The starting design is an 80-residue helical minibinder against a YdhG-like domain-containing protein from a Bacteroidales bacterium. All structures and binding changes here are computed, and none has been measured.

Target sequence: MYNKSKEVDIYINSFDGDVKAKLIEIRELIIENAPLSNECISYQMPTYKGNGPIVYFGGFKNHVSLFPTSNGIEAFEEELKEYKHSKGTVQFPVSKPLPIDLIKRIVLFRVKEDLEKGALNCYSKKKKLQ

Starting design: MKKKKAKKNSGLSYEALQKKISKKAYKYAGIKLSKEEVAKAIREVLKEVIKEGFDKEDALEVIAMQLEIMKLKREDEEED

Predicted complex (target, then binder):
Amino acid sequence: MYNKSKEVDIYINSFDGDVKAKLIEIRELIIENAPLSNECISYQMPTYKGNGPIVYFGGFKNHVSLFPTSNGIEAFEEELKEYKHSKGTVQFPVSKPLPIDLIKRIVLFRVKEDLEKGALNCYSKKKKLQ
Amino acid sequence: MKKKKAKKNSGLSYEALQKKISKKAYKYAGIKLSKEEVAKAIREVLKEVIKEGFDKEDALEVIAMQLEIMKLKREDEEED
């Protein structure tokens, strides 16, 4: 069972209308696709950690933003061209439906990167023969 | 040189890194900086936090996120 953070509940409940609804949607998408993550608050935003940060998200007046790191933005650059984005964040306007499938794939990509980072650290420790 | 540093949970947490970088970013709030001056400030902050034992990739991410958050907040203010 996923351990939802009270602080994230408070964060989301501080919003109203379409922004709040989309924050709830993004939260559930992340939890569903990163069920082993730890939910907390960083940057005054919902945060999901595994071996390191996986993703963050936040609400603004006219959009919600996903912060999947630069690797997440780069890996999905072509599909993100229709959204305002930067090196580390993408904006989803509240006037449009969230791209649910795209968000799921970004989260899964970041989970895989986080798991591979943890596995490589394990193998690096075991390679002390030389 | 000392190889081993005692790790403190509150001293090296991601939250501590965010707070430290946020404090430095506040120092530049309301100051107009050229792109070169911003780059210099970023390098100095990065050098300092790595010296304290924070991970370089984490520091780069926190700096980038802090800058992006400041930009998004300014855009919201101007619209309103």

The binder rests on its first and third helices. Its Tyr14, Gln18, Val62, Met65 and Ile69 gather around target Tyr43, while Leu72 lies against target Phe60, Phe67 and Gln91. Its Glu68 hydrogen-bonds to target Ser86, and its acidic tail meets target Lys84, Lys61 and Asn62. Each variant is built on the incumbent, the best design so far, and compared with it.

Is E61K/V62F/E75P expected to be affinity-enhancing or affinity-reducing?

Result: Expected to be reducing, so the incumbent stays. The variant cannot be placed reliably on the target. In the incumbent, Glu61 only grazes the target, Val62 rests on target Tyr43, and Glu75 forms a salt bridge with target Lys84. Proline removes that charge and may distort the third helix, but the three effects cannot be separated.

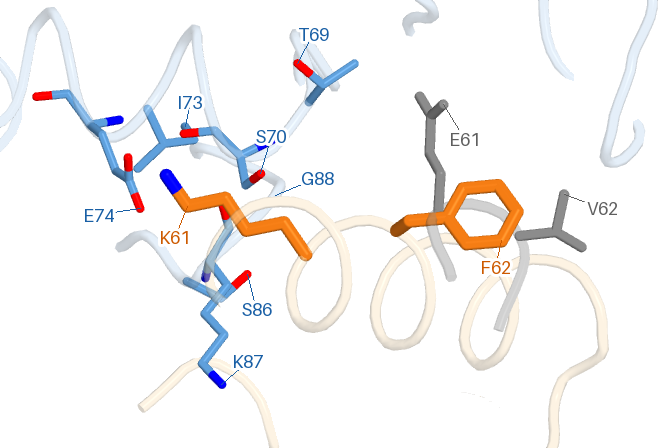
V62F and E61K laid onto the incumbent's pose near target Thr69, Ser70 and Lys87, with old side chains gray, new ones orange and target residues blue. The close-ups each come from a single predicted structure, whose polar contacts are dashed; only those that persist from model to model count as bonds in the text.

What does Q18E/I42R do to binding?

Result: It enhances predicted binding, and both mutations are kept. Gln18 simply leaned on target Tyr43. Glu18 retains that contact, adding hydrogen bonds to target Ser42 and Tyr56 and a salt bridge to Lys49. The carboxylate is the likelier contributor, since binder position 42 has no lasting contact either way.

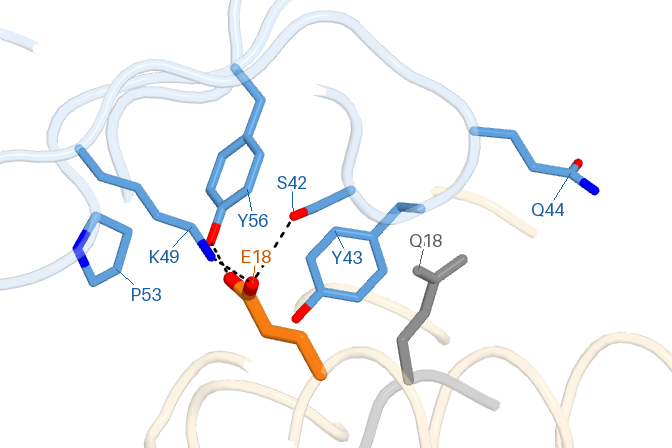
Q18E among target Ser42, Tyr43, Lys49 and Tyr56.

Does E18F/S22N/D76Y gain or lose affinity compared with the incumbent?

Result: It is predicted to lose a great deal, and is dropped. No dependable binding arrangement emerges. Phenylalanine cannot make Glu18's polar bonds, and tyrosine may crowd the spot where Asp76 met target Phe60 and Lys61. Ser22 only brushed target Tyr43.

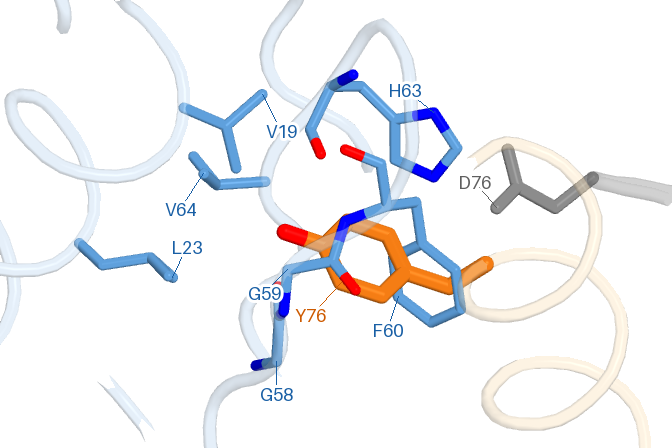
D76Y laid onto the incumbent's pose near target Gly59, Phe60 and His63.

Does M65L/E79Q/D80Q bind less or more avidly than the incumbent?

Result: More avidly, by prediction, and it becomes the incumbent. Leu65 touches the same target rings as methionine, Tyr43, Tyr56 and Phe67, perhaps benefiting from lower flexibility. Gln79 hydrogen-bonds to target Lys61 and Asn62 where Glu79 had no stable partner, while Gln80 gives up a salt bridge to Lys61. The gain belongs to the set.

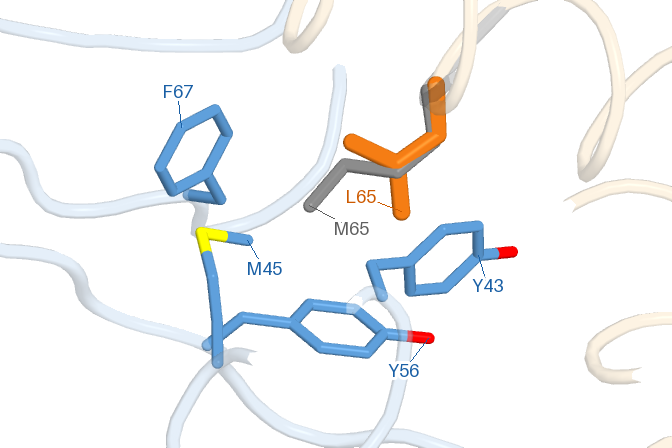
M65L beside target Tyr43, Met45, Tyr56 and Phe67.

Is binding enhanced by Y14E/V62S?

Result: No, it is predicted to be greatly diminished, and the incumbent stands. Glu14 loses the tyrosine's contact with target Pro53. Ser62 stays against target Tyr43 and adds a hydrogen bond to Tyr56, but the binder moves and Glu18 parts from target Tyr43, Lys49 and Tyr56. New contacts elsewhere apparently fail to compensate.

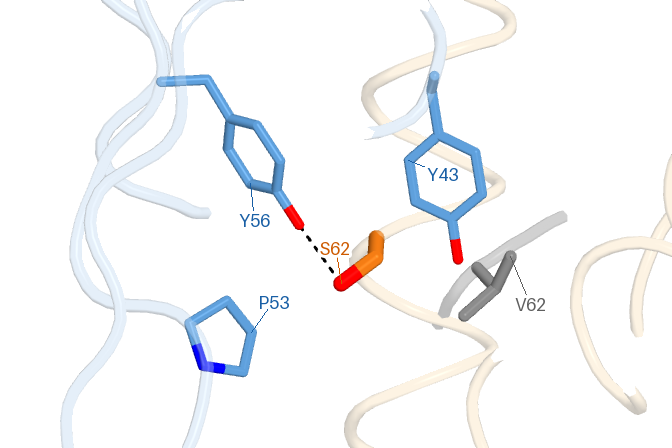
V62S near target Tyr43, Pro53 and Tyr56.

Is E18H/Q66Y/E77Y expected to increase affinity?

Result: No; a large decrease is expected, and the variant is discarded. Its position on the target is uncertain. Histidine lacks the charge Glu18 offered target Lys49, and tyrosine may be too bulky where Gln66 met target Tyr43. Glu77 hardly reached target Lys61.

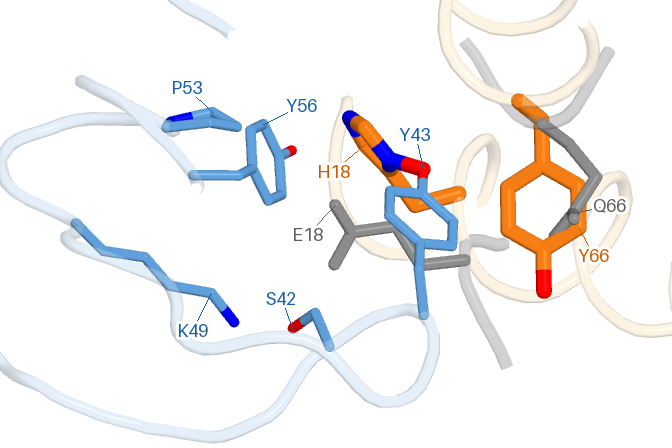
E18H and Q66Y around target Ser42, Tyr43, Lys49 and Tyr56.

Is E61D/A64I expected to raise or lower affinity?

Result: Expected to lower it, so neither mutation is kept here. Both positions acquire partners: Asp61 hydrogen-bonds to target Ser70, and Ile64 lies against target Lys87. Binder Asp58 also pairs with target Lys117, while Val62 leaves target Tyr43. These contacts do not readily explain the decline.

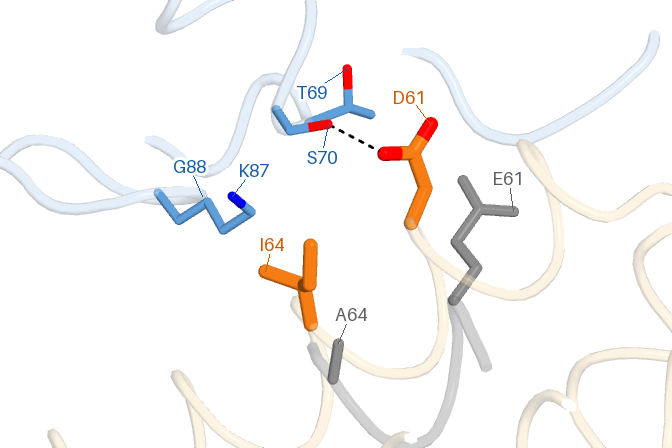
A64I and E61D near target Thr69, Ser70 and Lys87.

What does K73E do to binding?

Result: It leaves predicted binding about unchanged, and Lys73 stays. The lysine's hydrogen bond to target Gln44 disappears, and glutamate only skims target Phe60. Binder Glu68 gains contact with target Gly88, possibly offsetting the loss.

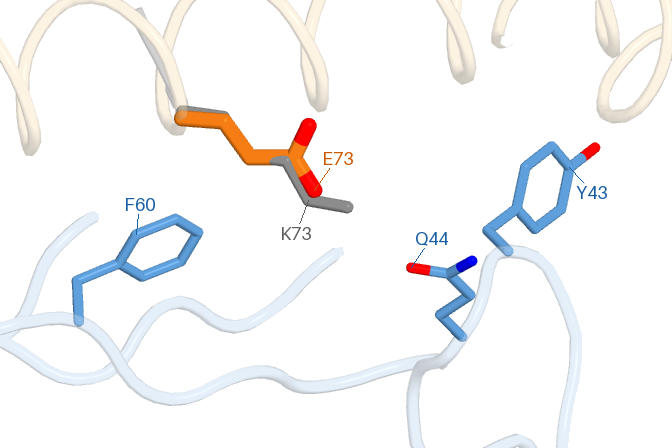
K73E near target Tyr43, Gln44 and Phe60.

Does E15K/V62A/E68D gain or lose affinity?

Result: It gains predicted affinity, and all three mutations carry forward. Asp68 keeps the hydrogen bond to target Ser86 and adds contact with Thr89. Lys15 forfeits a salt bridge to target Lys49, and Ala62 largely withdraws from target Tyr43. The binder resettles, with Glu18 exchanging target Lys49 and Tyr56 for packing on Ser42 and a bond to the Tyr43 backbone. Overall fit may matter more than those salt bridges.

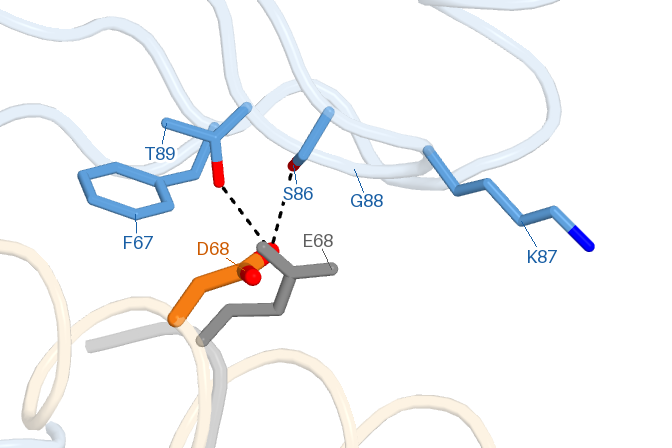
E68D beside target Ser86, Gly88 and Thr89.

Does L65P/L72I/Q80Y bind less or more avidly?

Result: Far less avidly, as modelled, and the incumbent remains. No trustworthy placement is found. Proline probably disrupts the helix where Leu65 met target Tyr43, Tyr56 and Phe67. Isoleucine, branching nearer the backbone, may fit Leu72's site poorly. Gln80 had rested on target Lys61.

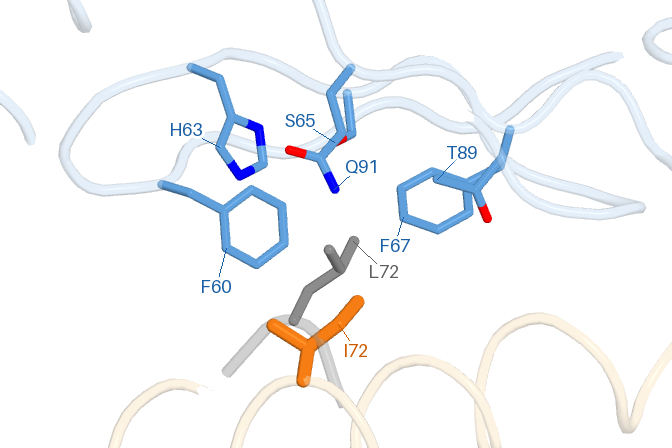
L72I laid onto the incumbent's pose near target Phe60, Phe67 and Gln91.

Is binding enhanced by E18L/L72A?

Result: No, it falls sharply in the prediction, and the variant is set aside without a reliable docking position. Leucine's side chain cannot replace Glu18's hydrogen bond to the target Tyr43 backbone, and alanine is probably too short to span target Phe60, Phe67 and Gln91. Either could be responsible.

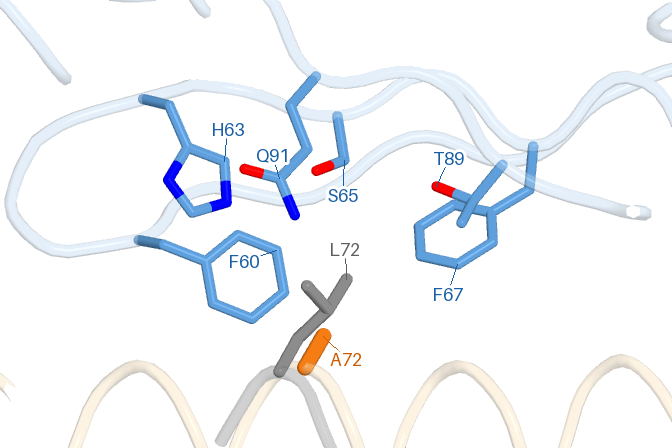
L72A facing target Phe60, His63, Phe67 and Gln91.

Is E61D/D68E expected to increase affinity?

Result: No; a decrease is expected, so the incumbent holds. Glu61, which by now hydrogen-bonds to target Ser70, loses that link as aspartate. Glu68 keeps Asp68's partners, target Ser86 and Thr89. E61D has appeared in two declining variants, making it a suspect, though it is never tested alone.

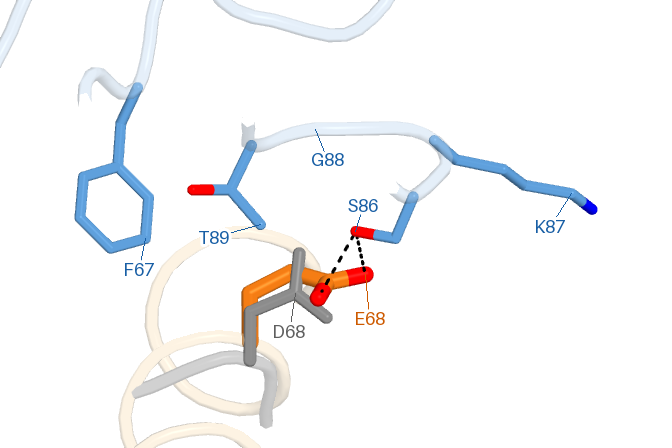
D68E beside target Ser86, Gly88 and Thr89.

Is V49L/A64I expected to be affinity-enhancing or affinity-reducing?

Result: Expected to be enhancing, and both mutations are adopted. Ile64 reaches target Lys87, as alanine did not, plausibly lying along the lysine's hydrocarbon stem. Binder Glu61 packs against target Ser70, and Asp68 bonds to the target Gly88 backbone. Binder position 49 stays off the interface. The earlier decline with A64I may reflect its companion mutation or different background.

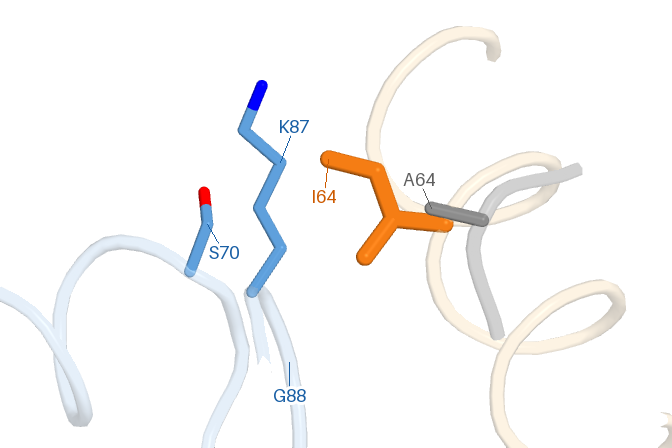
A64I near target Ser70, Lys87 and Gly88.

What does K5H/L65F/K73Y do to binding?

Result: It impairs predicted binding and is not kept. Phe65 adds target Met45 to leucine's partners, Tyr73 trades a hydrogen bond to target Gln44 for contact with Phe60, and Gln79 loses its bond to target Lys61. Binder position 5 remains unengaged. The larger rings may seat the helix less well, despite touching more.

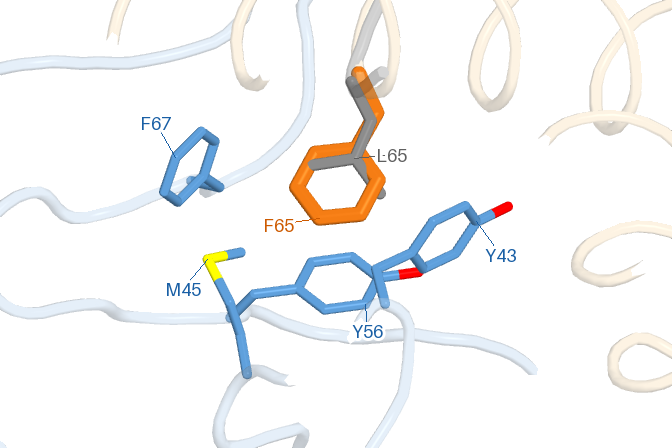
L65F among target Tyr43, Met45, Tyr56 and Phe67.

Does Y14S/D68A gain or lose affinity?

Result: A heavy loss is predicted, leaving the incumbent in place. The variant has no well-defined position. Serine lacks the ring that covered target Gly52 and Pro53 and the reach to bond with Lys117. Alanine removes the carboxylate that engaged the target loop from Ser86 to Thr89. Two anchors probably go at once.

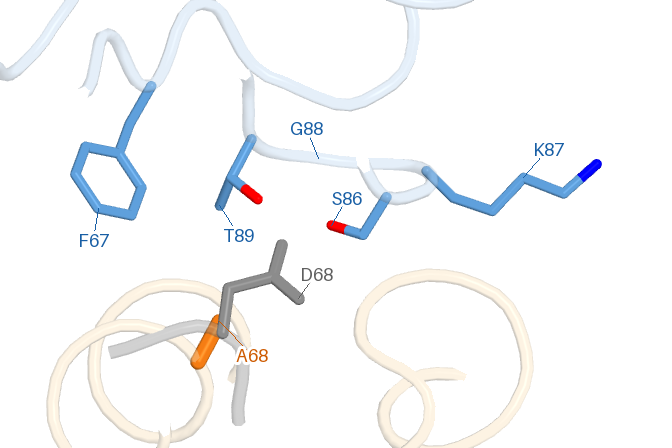
D68A facing target Ser86, Gly88 and Thr89.

Does I21V bind less or more avidly than the incumbent?

Result: More avidly, according to the prediction, and it is kept. Ile21 only grazed target Tyr43, and the smaller valine makes no sustained contact. The gain belongs to this mutation, but the contacts do not explain it.

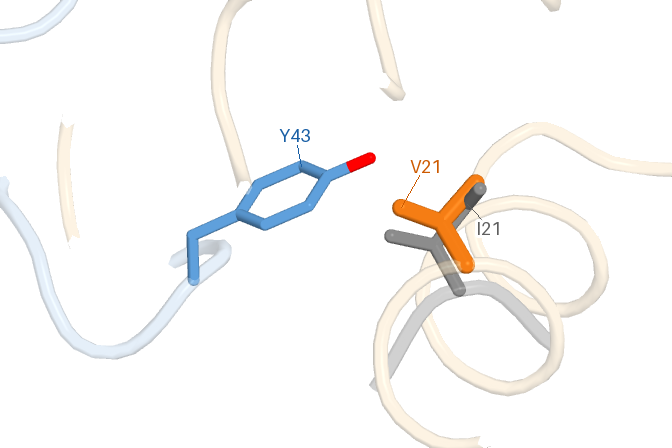
I21V near target Tyr43.

The I21V variant is the overall best, with a confidently modelled interface and far better predicted binding than the start. It carries E15K, Q18E, I21V, I42R, V49L, V62A, A64I, M65L, E68D, E79Q and D80Q.

Final design: MKKKKAKKNSGLSYKALEKKVSKKAYKYAGIKLSKEEVAKARREVLKELIKEGFDKEDALEAIILQLDIMKLKREDEEQQ

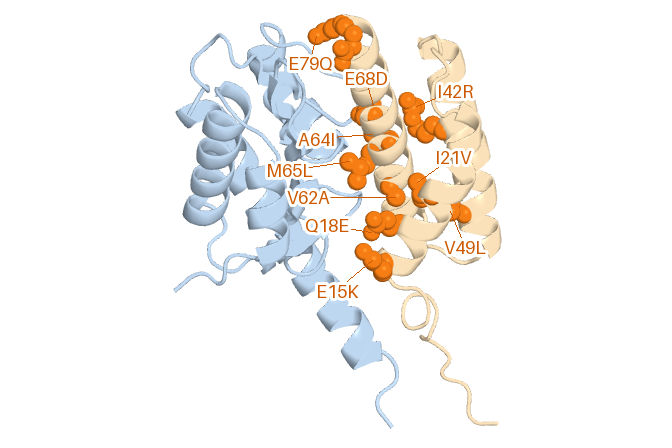
The whole final complex, with the target pale blue, the binder pale orange and side chains that differ from the start as orange spheres.

For this target, the predictions favor aliphatic side chains on an intact third helix. Binder Leu65 and Ile69 cover target Tyr43 and Phe67, Leu72 spans target Phe60, His63, Phe67 and Gln91, and Ile64 rests on target Lys87. On the first helix, they favor tyrosine at 14 over target Gly52 and Pro53, glutamate at 18 beside target Ser42 and Tyr43, and small valine at 21.

Around this core, the favored binder residues are mostly acidic: Asp58 for target Lys117, Glu61 for Ser70, Asp68 for the Ser86 loop, Glu75 for Lys84 and Asp76 for Lys61, with neutral Gln79 for Asn62. The predictions discourage proline in the third helix, replacing Tyr14 or Glu18, shortening Glu61, alanine at 68 or 72, and added aromatic bulk at the interface. Because those mutations came in groups, each warning remains an inference.